Client: An arginine juts from a loop in this site on Megamonas phosphoglycolate phosphatase.

The target is: MQNIIFDIDGTLWDSTDVVAESWNAAIRDTAGIEANLDGDRLKQLFGKTMDEIGRLMLPNLDDKKRKEVCNACYQYEDEYLLKNSGVFYDGVTETINKLAEKYNLYIASNCQKGYIELTMKYGNFTDKIKDFICFDDTRLPKGENIKILMQRNNMKEAIYVGDIQGDFEASKVANIPMIYASYGFGKVENPDYTIKDIKEIPALMEKINEK

My starting minibinder is: SNLTPEEQLTELKIEFYTLMYMYFPEDLSIENKGISDKITDMVYNADLEEAKKYLADLKEMIK

Structure prediction before any mutation:
């Protein structure tokens, strides 16, 4: 096993407080609605596509207005994150640097264009990630995007690192095992592997490769 | 094929994006968001026959 593909939100960092503030402002400015989102609410939403999130947050808007509001949410989120980083889990950059010495590292996330690049810049590990794909690149579900990422990089096998049930389902679609980051936002039933701390990944990879 | 029409459509889209990233990565880059959004909208809205045509046209361009 030489290829590791990471999720971002709930796996590498927690951006939920900054994003909640930005989306509240966007929804207010665009639709006149007080959404009163907070970090805990966003932890329930993160990992889904923005279209799914919009239907959950704004069920009473028509599709045209909902799309307008969701686009504003991403625009405000990008502006807020330019001024304020998300909060990386302890040891993320150190772990990525260590893994990059031995493994090929990638990112696949259900996010807008530019979000992955910004996260890598804040974490100071841009040069450690060989390739990445986001939802906006294809509008395909995460599992299909993982297949595209694997095919264009000639990966015969890979392992996915994520934190929600949707990540596990995506790994099954891509026919790869998953490391469940239990410190993140969600719960996964019967994951292939579980970590309580991202710093456990190097030792876990050594165990996986002994078999 | 044992795939449903929806599964066939998804597999065609996967192949399309794989080839696009291999041969025309600039058209999918964030620096060309206007072009990449048009491509993504076109593929998102494609039915099975449109997706077959788009993939066939792409394969011809690559020759």
């Amino acid at each position: 096993m030489q290829n590791i593909i990471f999720d971002i939100d709930g796996t590498l960092w927690d951006s939920t407080d900054v994003v909640a503030e930005s989306w509240n402002a966007a929804i207010r400015d665009t639709a006149g609605i007080e959404a009163n989102l907070d970090g805990d609410r966003l932890k329930q939403l993160f990992g889904k596509t923005m279209d799914e999130i919009g239907r959950l947050m704004l069920p009473n808007l028509d599709d045209k207005k909902r799309k307008e509001v969701c686009n504003a949410c991403y625009q405000y989120e990008d502006e807020y994150l330019l001024k304020n980083s998300g909060v990386f889990y302890d040891g993320v950059t150190e772990t990525i640097n260590k893994l990059a010495e031995k493994y090929n590292l990638y990112i696949a996330s259900n996010c807008q264009k530019g979000y992955i690049e910004l996260t890598m810049k804040y974490g100071n590990f841009t040069d450690k990630i060989k390739d990445f794909i986001c939802f906006d690149d294809t509008r395909l579900p995460k599992g299909e995007n993982i297949k595209i990422l694997m095919q264009r990089n000639n990966m015969k096998e890979a392992i996915y690192v994520g934190d929600i049930q949707g990540d596990f389902e995506a790994s099954k679609v891509a026919n790869i095992p998953m490391i469940y980051a239990s410190y993140g936002f969600g719960k996964v039933e019967n994951p292939d592997y579980t970590i309580k701390d991202i710093k456990e990944i190097p030792a876990l990879m050594e165990k996986i490769n002994e078999k | 094929s044992n795939l449903t029409p929806e599964e066939q459509l998804t597999e065609l889209k996967i192949e399309f994006y794989t080839l696009m990233y291999m041969y025309f990565p600039e058209d999918l880059s964030i620096e060309n968001k206007g072009i990449s959004d048009k491509i993504t909208d076109m593929v998102y809205n494609a039915d099975l026959e449109e997706a077959k045509k788009y993939l066939a046209d792409l394969k011809e361009m690559i020759k």

How do they meet?

Consultant: That arginine, R139, pairs with D41 and touches T40 and Y44 on the binder's second helix. The first helix covers the target's hydrophobic L140 and I148. All structures and binding effects here come from computed models, not measurements.

Client: Would it bind better or worse after D27L+D37N?

Consultant: Better, by prediction, so this candidate becomes the parent for further mutations. Neither position, in the loop and second helix respectively, holds a lasting contact before or after, though binder Y21 gains one with target D137. Shedding negative charge may help, but neither mutation is isolated.

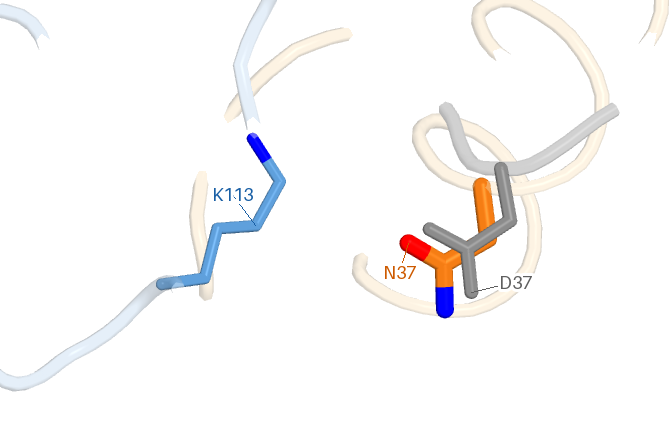
D37N beside target K113, with the old side chain gray, the new one orange and target residues blue. These views use one predicted model apiece and draw its polar contacts as dashes; the text counts only contacts that most of the models share.

Client: Does binding survive M22K+T40I intact?

Consultant: No, it is predicted to weaken, so the parent stays. Lysine loses the packing of binder M22 against target R152, perhaps through charge repulsion. Isoleucine presses against target D137, T138 and R139, which threonine only grazes, so closer contact there doesn't rescue the pair.

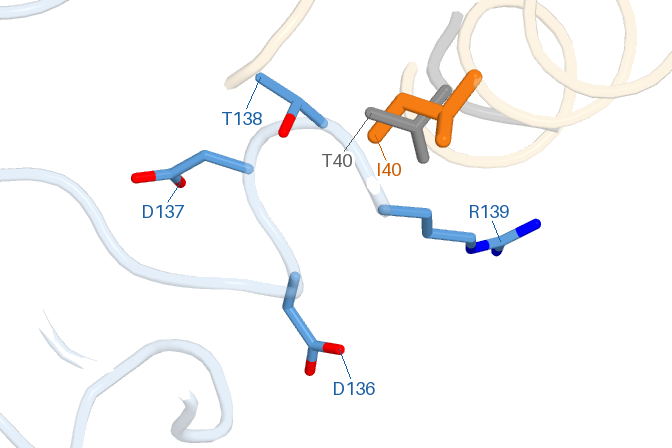
T40I with target D136, D137, T138 and R139.

Client: What does S1G+I30V do to the strength of the complex?

Consultant: Nothing notable in the model, and neither is kept. Binder position 1 stays free of the target, while valine in the loop preserves isoleucine's packing against target K113.

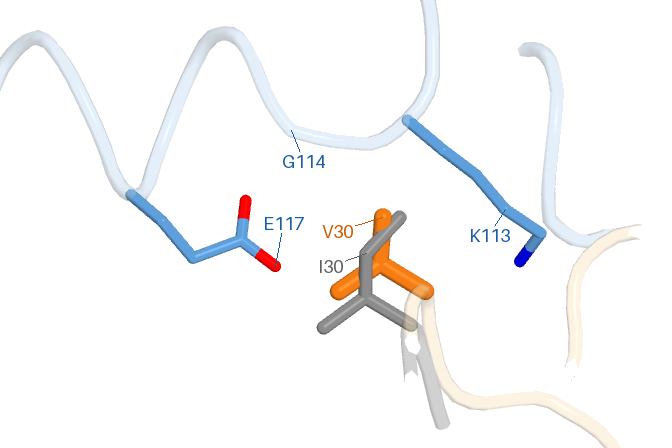
I30V with target K113, G114 and E117.

Client: How would you describe the impact of Y21G on binding?

Consultant: Strongly positive, the prediction says, making this the parent. Tyrosine on the first helix lies against target D137 and R152, whereas glycine just brushes R152. Binder T40 gains a hydrogen bond to the target's D137 backbone and packing with T138, and binder I30 reaches target G114, although binder E11 loses its salt bridge to target K147. Removing the ring plausibly lets the binder settle better.

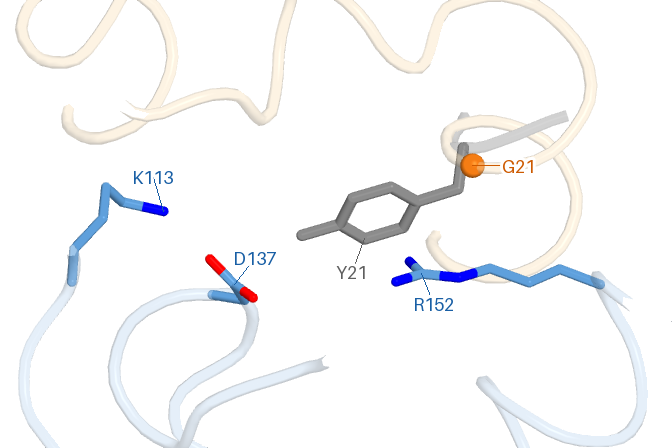
Y21G with target K113, D137 and R152.

Client: Would binding be better or worse after T40D?

Consultant: Worse, as modelled, so threonine stays. Aspartate forms a salt bridge with target K113 and still touches R139, but gives up the D137 backbone bond and T138 packing. That fit seems worth more than a charge pair.

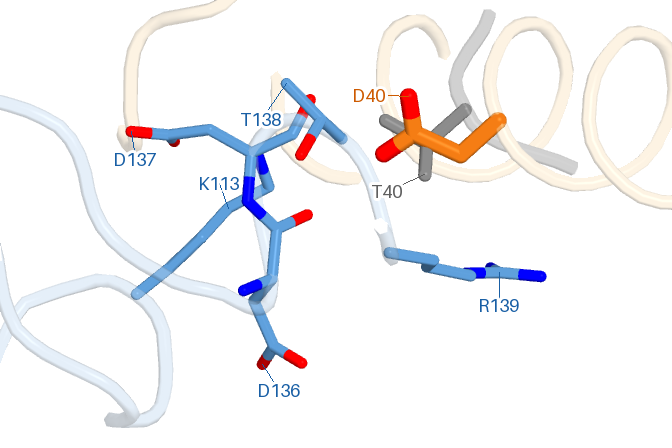
T40D with target K113, D137, T138 and R139.

Client: Does binding survive T10K+I14K?

Consultant: No, expected binding weakens sharply, with no reliable placement for the candidate. In the parent's first helix, T10 skims target E144, and I14 rests on E144 and I148. Lysines might seem to suit a glutamate, but putting charge against I148 could be costly.

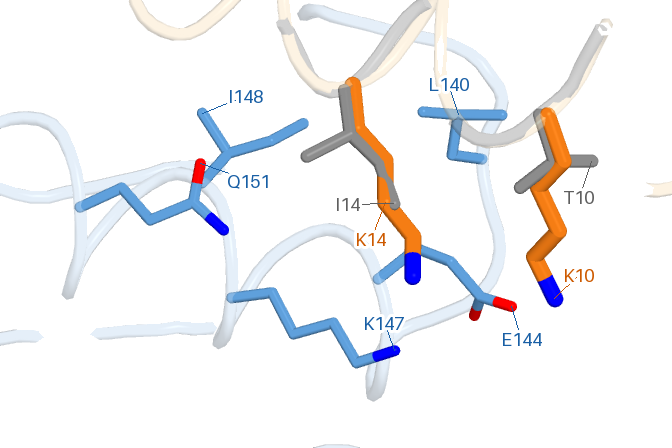
T10K+I14K laid onto the parent's pose, with target E144, K147 and I148.

Client: What does K13V+Y17L do to the complex?

Consultant: It greatly weakens predicted binding and leaves the pose uncertain. The parent's K13 covers target L140, and its Y17 covers target T138 and I148. Shorter, branched replacements may not span that patch.

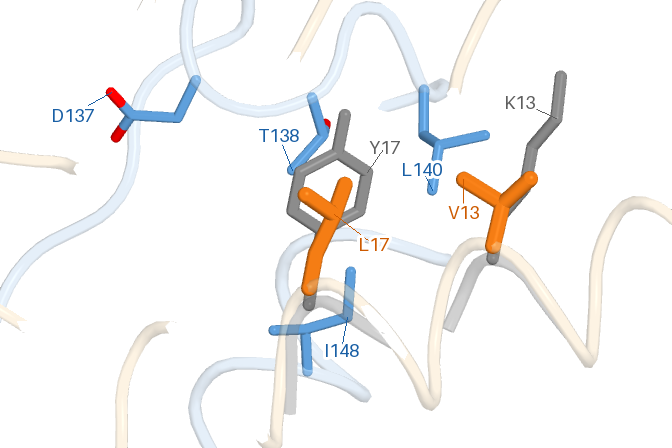
K13V+Y17L laid onto the parent's pose, with target T138, L140 and I148.

Client: And the impact of Y17H?

Consultant: Negligible, by prediction, so the parent stands. Histidine keeps tyrosine's contacts with target T138 and I148, and binder T40 adds packing against target D137. A flat ring may be what matters here.

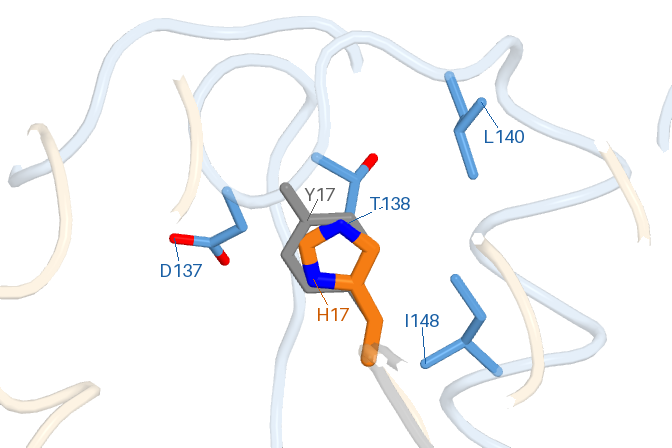
Y17H with target D137, T138, L140 and I148.

Client: Better or worse after N37E+D41A?

Consultant: Neither, computed binding is similar, and they aren't adopted. The second helix loses N37's glancing contact with target K113 and D41's salt bridge to target R139. That bridge looks dispensable, perhaps because water competes for those charges.

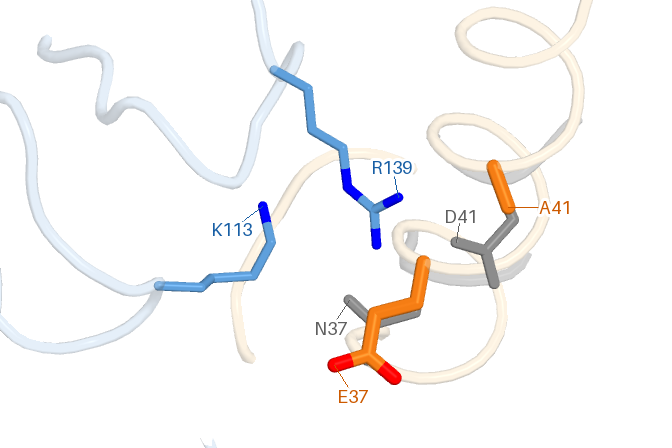
N37E+D41A with target K113 and R139.

Client: Does binding come through I14F+Y44Q intact?

Consultant: No, it is predicted to fall steeply, and no trustworthy pose emerges. Phenylalanine may crowd isoleucine's place against target E144 and I148, while glutamine removes the ring lying on target R139. Either could be responsible.

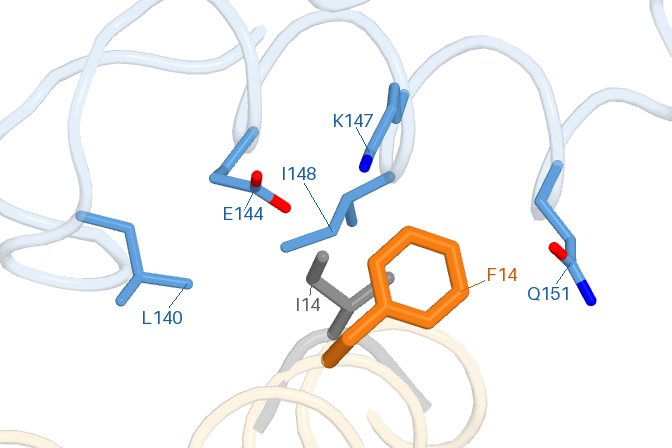
I14F with target L140, E144 and I148.

Client: What does I14L alone do to its strength?

Consultant: Weakens it in the model, so isoleucine remains. Leucine still meets target I148 but trades E144 for K147. The two side chains are the same size, which suggests that branching matters as well as hydrophobicity.

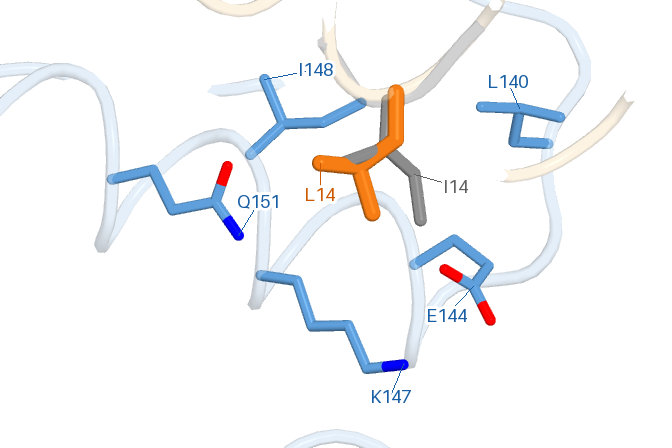
I14L with target E144, K147 and I148.

Client: How would you describe the effect of K13L+S36L?

Consultant: Very negative for predicted binding, with no dependable arrangement to inspect. Leucine cannot make the side-chain hydrogen bond from binder S36, on the second helix, to target K113. It may also fit target L140 less well than lysine's long stem does.

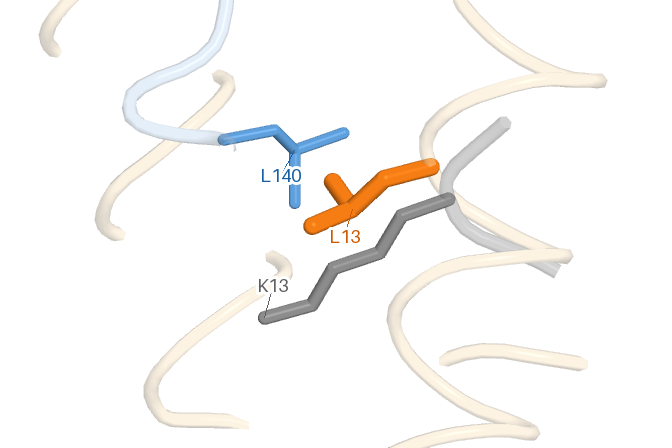
K13L laid onto the parent's pose, with target L140.

Client: Would it bind better or worse with I30D+S36E?

Consultant: Far worse, as computed. The binder loop exchanges packing against target K113 and G114 for an aspartate near target E117. Glutamate turns serine's hydrogen bond with K113 into a salt bridge, but approaches target D137. Repulsion between acids probably outweighs that pairing.

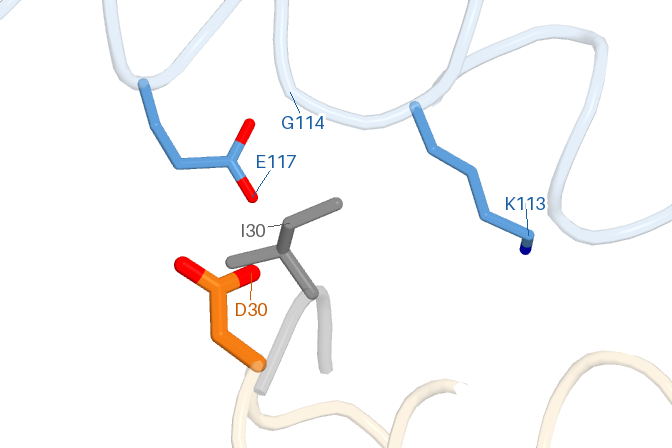
I30D with target K113, G114 and E117.

Client: Does binding survive Y17R+G21A?

Consultant: No, modelled binding drops heavily and the binder shifts. Arginine only skims target T138 and R139, losing tyrosine's packing. Alanine meets target I148 and makes a backbone hydrogen bond to R152. Other contacts form too, but binder K13 and I14 lose their hold on target L140, E144 and I148, which may be the greater cost.

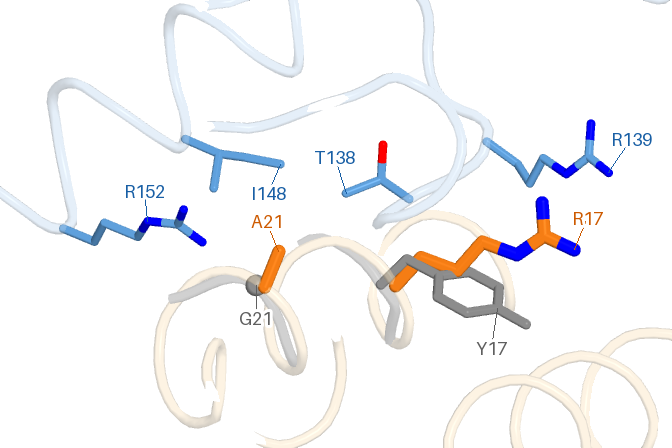
Y17R+G21A with the old binder laid onto the new pose, beside target T138, R139, I148 and R152.

Client: What does K33W+S36D do to the complex's strength?

Consultant: Weakens it greatly, by prediction. Tryptophan on the second helix lies against target K113, as lysine does. Aspartate bridges to K113 but sits near target D137, suggesting the same repulsion as with S36E. Binder I30 also loses target G114, and binder T40 its bond to the D137 backbone.

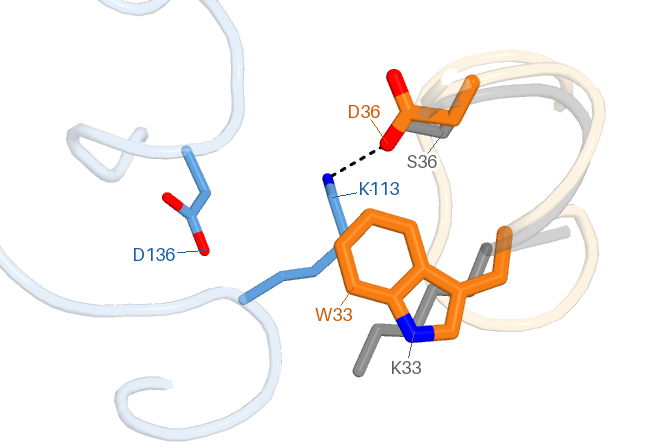
K33W+S36D with target K113 and D136.

Client: How would you describe the impact of L28Y+I30V?

Consultant: Positive, in the model, and both are kept. In the binder loop, leucine merely brushes target K113, D137 and R152, whereas tyrosine settles against D137. Valine gives up isoleucine's packing and only grazes target G114 and E117, and binder S36 loses its bond to K113. Tyrosine is the likelier contributor, though no candidate isolates it.

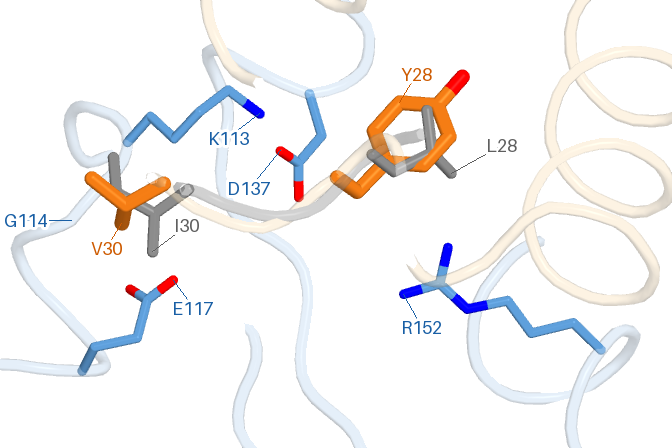
L28Y+I30V with target K113, G114, E117, D137 and R152.

Client: Which design comes out best?

Consultant: That one, carrying Y21G+D27L+L28Y+I30V+D37N and predicted to bind far better than the start.

Its sequence is: SNLTPEEQLTELKIEFYTLMGMYFPELYSVENKGISNKITDMVYNADLEEAKKYLADLKEMIK

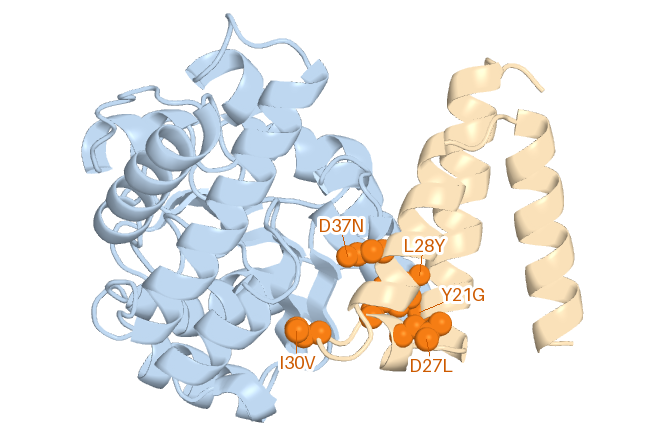
The final complex, with the target pale blue, the binder pale orange and side chains that differ from the start as orange spheres.

Client: So what does this target want from a binder?

Consultant: The predictions favor a first helix with a long side chain at 13, isoleucine at 14 and a ring at 17, covering target T138, L140, E144 and I148. They prefer glycine to tyrosine at 21, with binder T18 and M22 meeting target Q151 and R152. Elsewhere they favor tyrosine at 28 against target D137, threonine at 40 bonding to its backbone, and keeping binder Y44 on target R139, while the salt bridge from 41 appears optional. The evidence for 13, 22, 28 and 44 comes only from paired mutations, and 18 is never varied.

They argue against reshaping position 14, and against acids at 30, 36 or 40. Target K113 offers a salt bridge, but it has acidic neighbours, and every candidate forming that bridge is predicted to bind worse.